Nanobody variants against a bacterial Knr4/Smi1-like protein

The surface covered by this nanobody combined strands, loops and part of a helix, with aromatic side chains lying among acidic and amide groups. It belonged to a bacterial Knr4/Smi1-like domain-containing protein.

Target sequence: MIIQNEFNLYPSNMLPERFCYPEKYVRISNDTSLIPYIQPHNFHWWFENYGTEGAEVAYIFRNSILPDLNLIPFASNGEWEAYFDGNDVTGNSRVIVINLDNIENHEFFNSFEDWLELAIKDTW

Starting nanobody: QLQLVESGGGLVQAGGSMRLSCAASGTGIYGGAGWHRQAPGKQRELVAKIRFGSTGYDDSVKGRFTISRDNTKNTVYLQMNSLKVEDTAVYYCAARAPGSLDWDYWGQGTQVTVSS

A model of the two together, with the target as the first chain:
Amino acid sequence: MIIQNEFNLYPSNMLPERFCYPEKYVRISNDTSLIPYIQPHNFHWWFENYGTEGAEVAYIFRNSILPDLNLIPFASNGEWEAYFDGNDVTGNSRVIVINLDNIENHEFFNSFEDWLELAIKDTW
Amino acid sequence: QLQLVESGGGLVQAGGSMRLSCAASGTGIYGGAGWHRQAPGKQRELVAKIRFGSTGYDDSVKGRFTISRDNTKNTVYLQMNSLKVEDTAVYYCAARAPGSLDWDYWGQGTQVTVSS
């Protein structure tokens, strides 16, 4: 079993000029134990880790999906990818979760915290 | 408005297999769906669920049942193998509204009867 302890964010030169990652996402990237669930069956998302092939592929294809939103990938779960809205200037971006096998299937969350709350509470 | 219709139920002998289908119309199936069942005189219970790329199963069906999604058909399936008499129930498809932890939409149910 592979447990994600930390992950690297895309650097600022790869982000839209005024975009800032949500503060809690940044904190978790340095210490995933801040998510009170790290058991194999409680948290099913894998955070994109800058420097890996997976994060590179997700970044390259980000604009082919909903290009008007300037999406920034941050987590995957099967064929689904979670993104920040790169047009955000508040520092608390909404989240878009997209089915990469059928992009018409997508869901919006008002913030990273709202997405994270669902991901934690969606017990199995 | 999301509408769910189950199909594929019927009579099957113990040890047999059956696949249930849940077709969605209207806005389509969001990221979360599940199968529940209700046996006579018992409370409705969740047997399998799928949310995004993740699946989960009740211990009584784990290893025998498989939930899956066809993203191109707005359809969720329940493949039931090694059926037992105690699997006899009305099976209901359910779906969640976006971001919801609740089962917001329900089908009418399909009867599955497993004979010995």

All structures and effects on binding described here came from computational prediction, and none was measured at the bench. Numbering runs sequentially along each chain and follows no antibody scheme.

In the starting model, the binder's CDR2 set Phe52 against target Trp45, Trp80, Val97 and Glu107, and paired Arg51 with target Asp122. CDR1 and CDR3 made backbone hydrogen bonds to target Glu107. Each variant was built on the incumbent, the best design up to that point, and all replacements were in the binder.

1. Gly53 to Ser with Ser54 to Gly was predicted to impair binding severely. Ser54 had hydrogen-bonded to target His44 and Asn77, while Gly53 had grazed the target from Asn77 to Trp80. The variant could not be placed reliably, perhaps because moving the hydroxyl one position along CDR2 sacrificed those bonds.

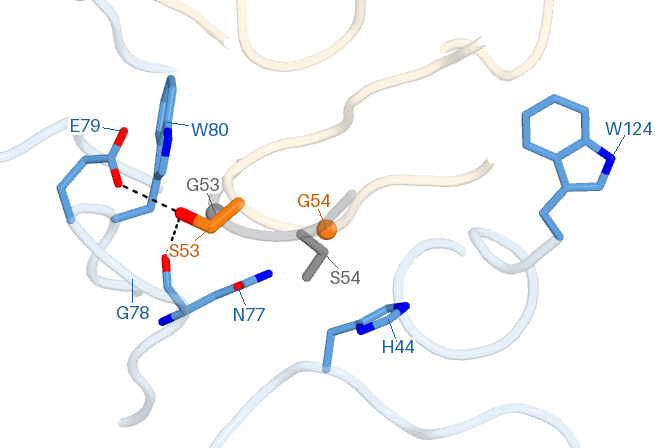
Gly53 to Ser and Ser54 to Gly near target His44, Asn77 and Trp80, with old side chains gray, new ones orange and target residues blue. The close-ups each come from a single predicted structure, whose polar contacts are dashed; the description keeps to bonds found in a majority of the models.

2. Gly31 to His, Phe52 to Ile and Gly53 to Gln together came out far behind in the prediction. No dependable pose emerged. Gly31 had supplied CDR1's backbone bond to target Glu107, and Phe52 had lain against two target tryptophans. Losing the ring or crowding either glycine site could have been responsible.

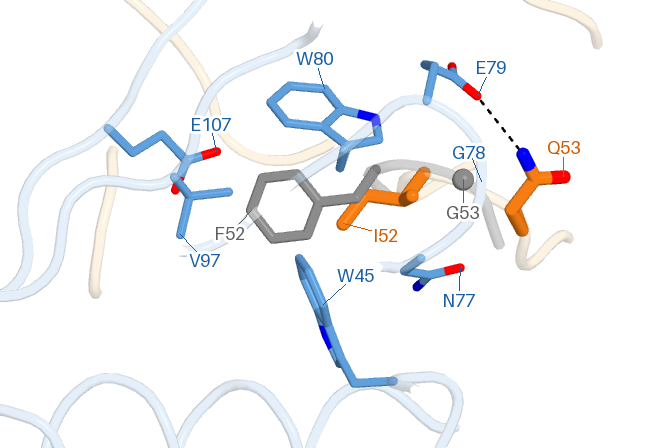
Phe52 to Ile and Gly53 to Gln beside target Trp45, Asn77, Trp80 and Val97.

3. With Lys49 to Trp and Ser100 to Trp, predicted affinity fell sharply. Lys49 had bonded to the backbone of target Thr123 and rested on Trp124, while Ser100 had only brushed target Leu118. Two indoles may have been too bulky here, though the model gave no trustworthy complex to inspect.

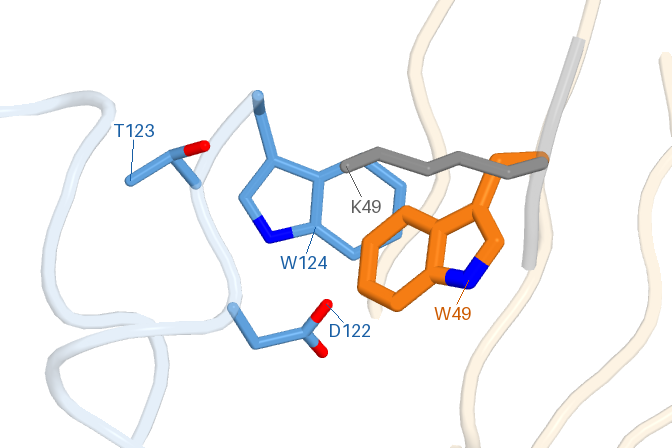
Lys49 to Trp, laid onto the earlier design's pose, beside target Asp122, Thr123 and Trp124.

4. Ile29 to Gly, Ser54 to Thr and Arg96 to Asn were predicted to improve binding, and this variant became the incumbent. Thr54 kept the hydrogen bond to target Asn77 and still touched His44, though without bonding to it. Positions 29 and 96 gave up marginal contacts. Binder Lys49 gained a salt bridge to target Asp122, while binder Arg51 switched its own to target Glu107. This comparison alone could not assign the benefit to one replacement.

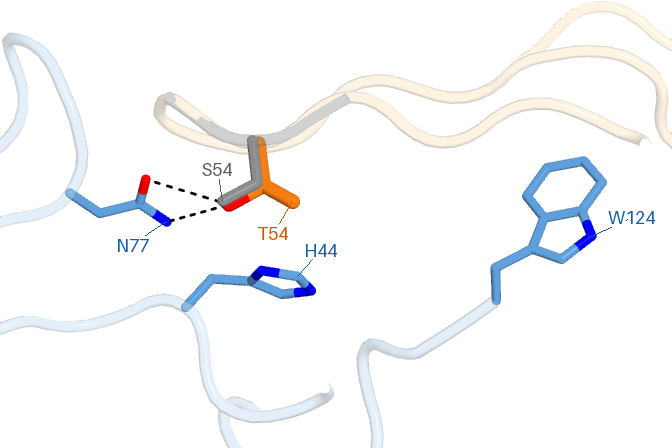
Ser54 to Thr with target His44, Asn77 and Trp124.

5. Predicted affinity rose with Gly29 to Ile and Thr54 to Ser, and both reversions were carried forward. Ser54 made the same contacts as threonine, while binder Gly31 regained its bond to target Glu107 and binder Tyr30 settled against that glutamate. The new incumbent differed from the start only by Arg96 to Asn, isolating that replacement as favorable in the model, although Asn96 had no persistent target contact.

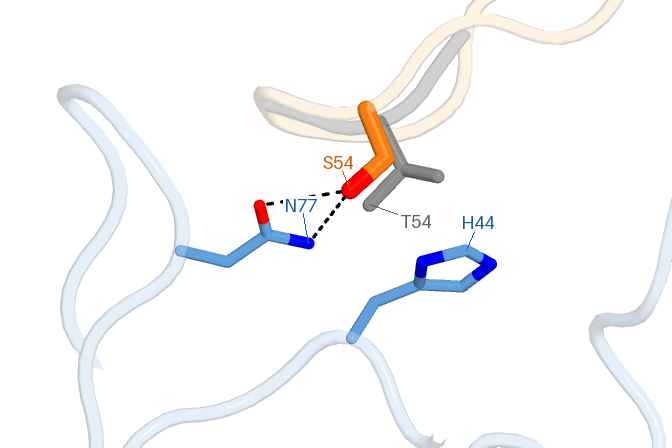
Thr54 to Ser with target His44 and Asn77.

6. Phe52 to Leu with Gly53 to Asn was expected to hurt badly. Phe52 had nestled among target Trp45, Asn77, Trp80, Val97 and Glu107, and the variant found no convincing placement. Leucine is hydrophobic but lacks the flat face that probably suited those tryptophans; asparagine may also have crowded the neighboring position.

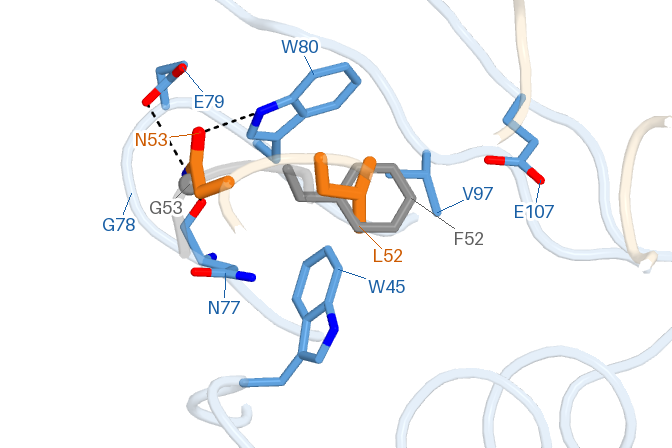
Phe52 to Leu and Gly53 to Asn among target Trp45, Asn77, Trp80 and Glu107.

7. Tyr30 to Phe with Gly53 to Ser came out behind in the prediction. Ser53 added hydrogen bonds to target Asn77 and Glu79, but the ring at binder position 30 moved from target Glu107 to His106, and binder Gly31 lost its backbone bond. The new polar contacts apparently did not repay the disturbance to CDR1, or carried a cost of their own.

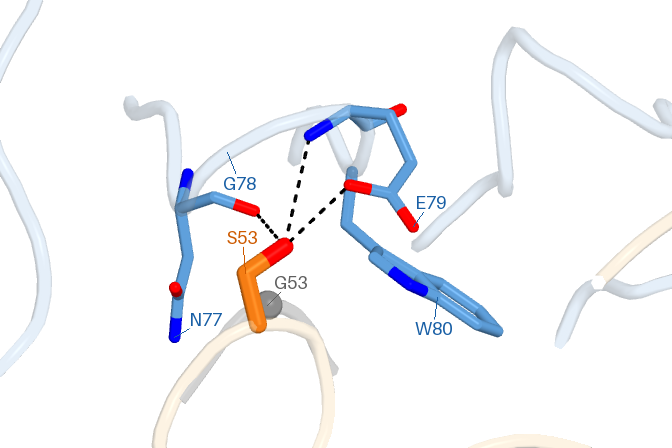
Gly53 to Ser against target Asn77, Gly78, Glu79 and Trp80.

8. Gly31 to Tyr with Leu101 to Glu was predicted to diminish binding greatly. In CDR3, Leu101 had lain against target Leu118, Lys121 and Asp122. A carboxylate would plausibly suit neither that leucine nor that aspartate, and tyrosine may have obstructed CDR1's approach to target Glu107. The pose was too uncertain to tell.

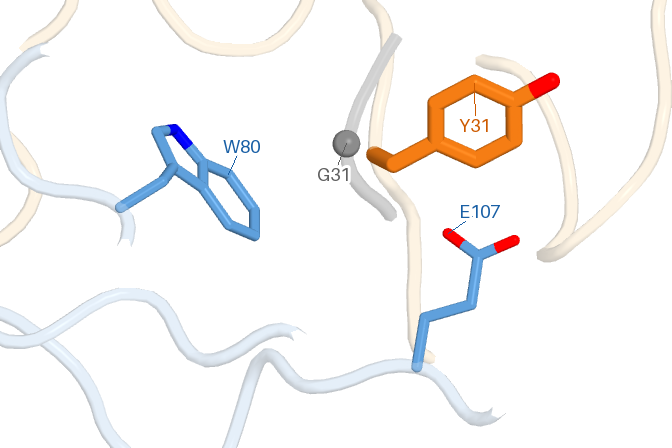
Gly31 to Tyr near target Trp80 and Glu107.

9. Ser54 to Gly with Asn96 to Gln sent predicted affinity steeply down. The binder had no well-defined position on the target. Since Asn96 had made no lasting contact, suspicion fell on losing the serine's bond to target Asn77 and its packing on His44. That agreed with variant 1, though neither tested Gly54 alone.

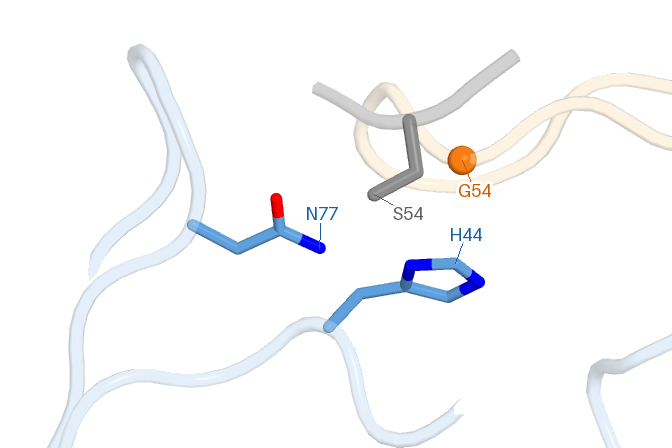
Ser54 to Gly beside target His44 and Asn77.

10. Phe52 to Trp with Gly56 to Leu was predicted to impair binding. The indole reached target Phe109, Leu118 and Ala119 and bonded to Glu107, while Leu56 covered target Thr123 and Trp124. However, binder Gly31 lost its bond to target Glu107, and binder Arg51 traded its salt bridge with target Asp122 for one with Glu107. The extra bulk seemed to have displaced useful interactions.

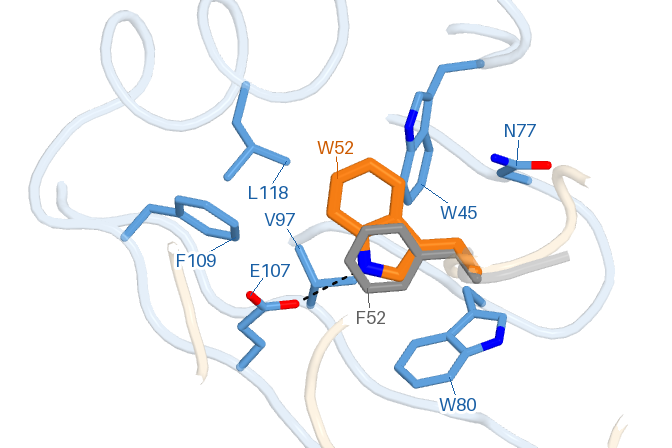
Phe52 to Trp among target Trp45, Trp80, Glu107, Phe109 and Leu118.

11. Phe52 to Arg with Ser100 to Asp fell far behind in the prediction. No credible complex formed. The likeliest cause was a charge where the phenyl ring had met the target's largely hydrophobic patch, although aspartate near target Leu118 could have contributed.

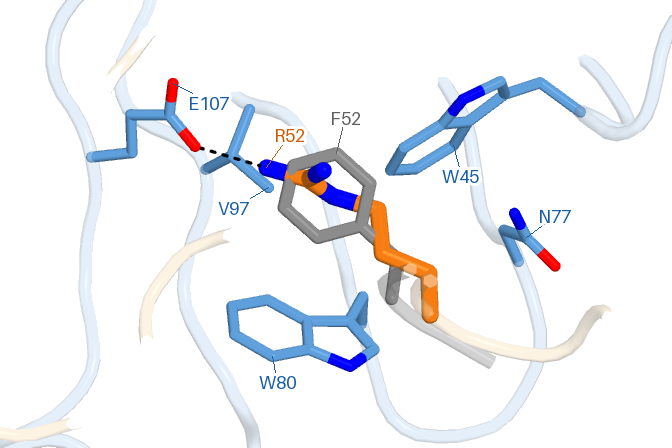
Phe52 to Arg with target Trp45, Trp80, Val97 and Glu107.

12. Gly56 to Asn with Leu101 to Lys was expected to hurt severely. Gly56 had only skimmed target Trp124, whereas Leu101 had packed on the target helix, and the variant's placement was unresolved. Lysine may have given up hydrophobic contact with target Leu118 while bringing a like charge toward Lys121.

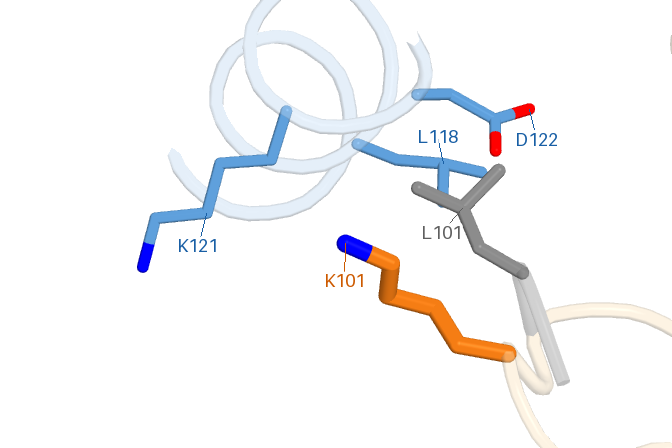
Leu101 to Lys beside target Leu118, Lys121 and Asp122.

13. With Ile29 to Phe and Asn96 to Arg, predicted affinity fell a long way. Phe29 grazed target Asn105 much as isoleucine had, Arg96 just reached target Asp122, and binder Arg51 gained packing on target Leu118. These contacts did not explain the drop, but its direction matched the earlier preference for asparagine over arginine.

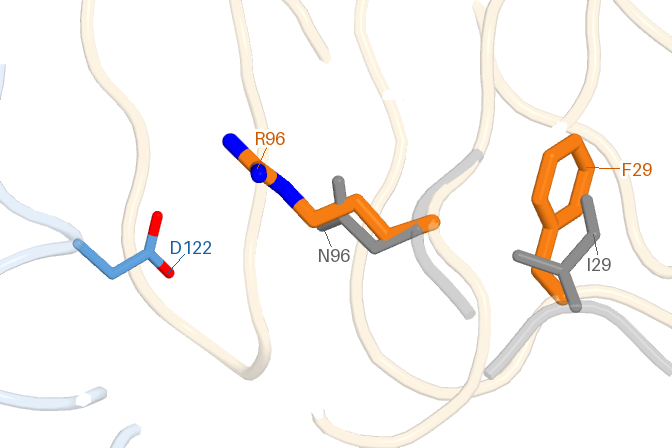
Ile29 to Phe and Asn96 to Arg, with target Asp122.

14. Phe52 to Trp with Gly99 to Ile was predicted to diminish binding strongly. Both new side chains reached target Phe109, and position 99 kept its backbone bond to target Glu107, but binder Leu101 slipped off target Asp122. As in variant 10, tryptophan's wider reach came with a poorer prediction; crowding or lost glycine flexibility in CDR3 may have deepened the loss.

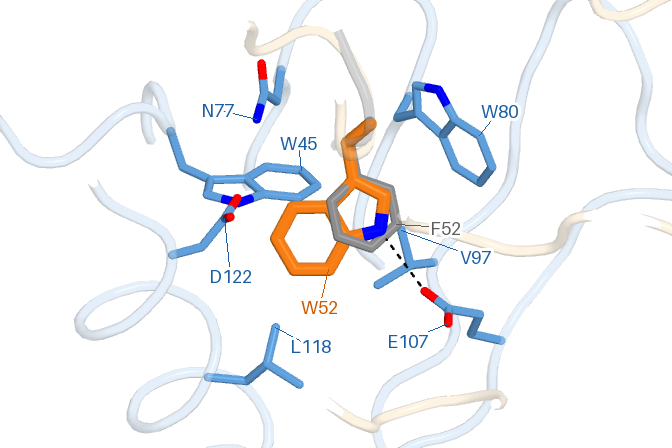
Phe52 to Trp with target Trp45, Trp80, Glu107, Leu118 and Asp122.

15. Ala33 to Val with Asn96 to Ser was predicted to boost binding, and both passed into the incumbent. Neither position held a steady target contact before or after. Elsewhere, binder Ser54 gained a backbone bond to target Asn77, and binder Tyr30 left target Glu107. The effect was presumably indirect, perhaps through how the loops were supported.

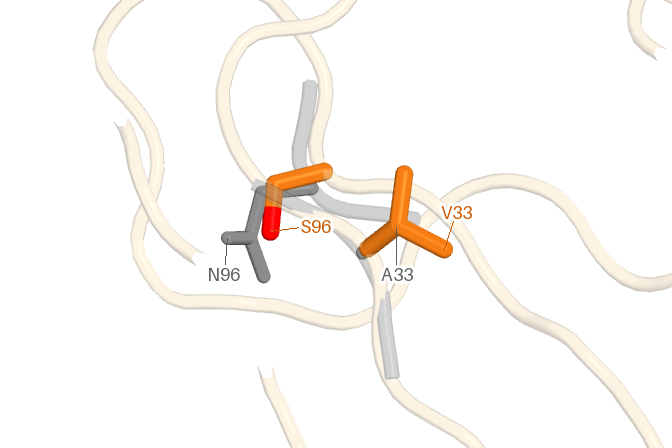
Ala33 to Val and Asn96 to Ser, with no target residue near enough to draw.

16. Ile29 to Gln with Gly31 to Glu came out far behind in the prediction. Gln29 merely brushed target His106. Glu31 put a negative charge beside target Glu107, where glycine had made a backbone bond, and binder Phe52 lost contact with that same residue. Repulsion between the carboxylates was the natural reading.

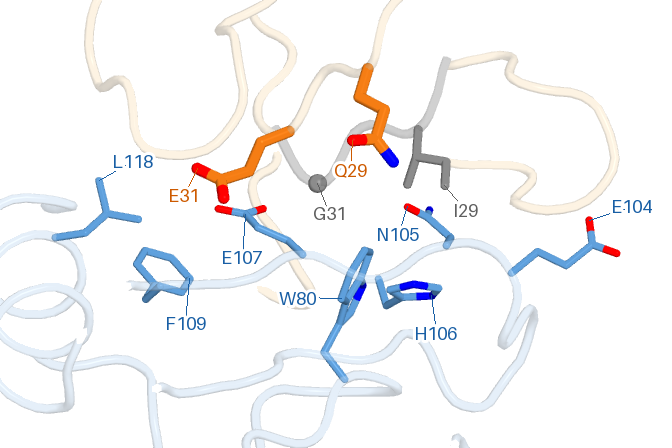
Gly31 to Glu and Ile29 to Gln near target Asn105, His106 and Glu107.

17. Gly31 to Trp with Ser100 to Ile was predicted to impair binding greatly. The model offered no reliable pose. The indole probably blocked the backbone's approach to target Glu107, though a branched side chain near target Leu118 could not be excluded as a cause.

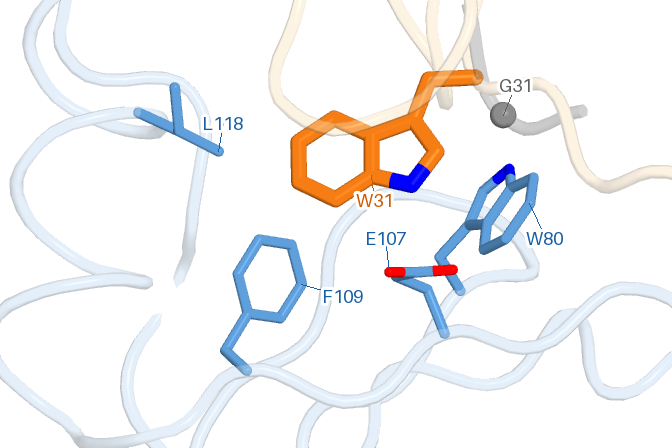
Gly31 to Trp with target Trp80, Glu107, Phe109 and Leu118.

The best design overall was variant 15, which differed from the start by Ala33 to Val and Arg96 to Ser. It came out far ahead of the start in the prediction, with a confidently modelled interface.

Final nanobody: QLQLVESGGGLVQAGGSMRLSCAASGTGIYGGVGWHRQAPGKQRELVAKIRFGSTGYDDSVKGRFTISRDNTKNTVYLQMNSLKVEDTAVYYCAASAPGSLDWDYWGQGTQVTVSS

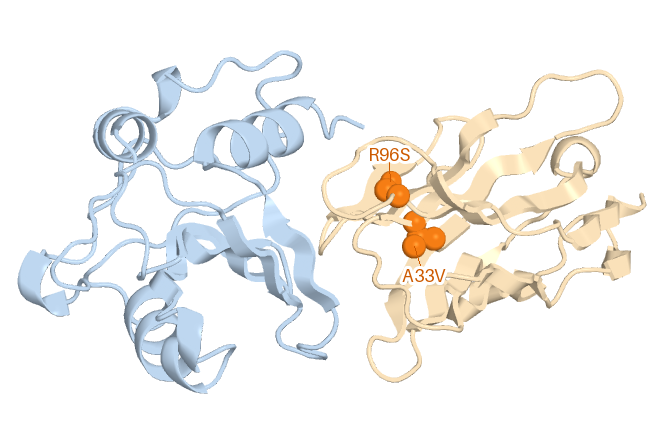
The whole final complex, with the target pale blue, the binder pale orange and side chains differing from the start as orange spheres.

The predictions favored a binder centered on CDR2: phenylalanine at 52 against target Trp45, Trp80 and Val97, glycine at 53, and a small hydroxyl side chain at 54 for target His44 and Asn77. Positive side chains at binder 49 and 51 paired with target Asp122, and hydrophobic Leu101 covered target Leu118 and Lys121. Binder Gly31 and Gly99 offered their backbones to target Glu107, while framework Asn71, never varied, bonded to target Glu79 and Asn99. Away from direct contact, valine at 33 with serine at 96 fared best.

The predictions argued against arginine at 96, bulk or negative charge at 31, replacing Phe52, glycine at 54, and either charge at 101. Only the first was isolated by a single-residue comparison; the others were inferred from combined replacements. Added contacts did not by themselves improve predicted binding, particularly when existing bonds to target Glu107 were lost in exchange.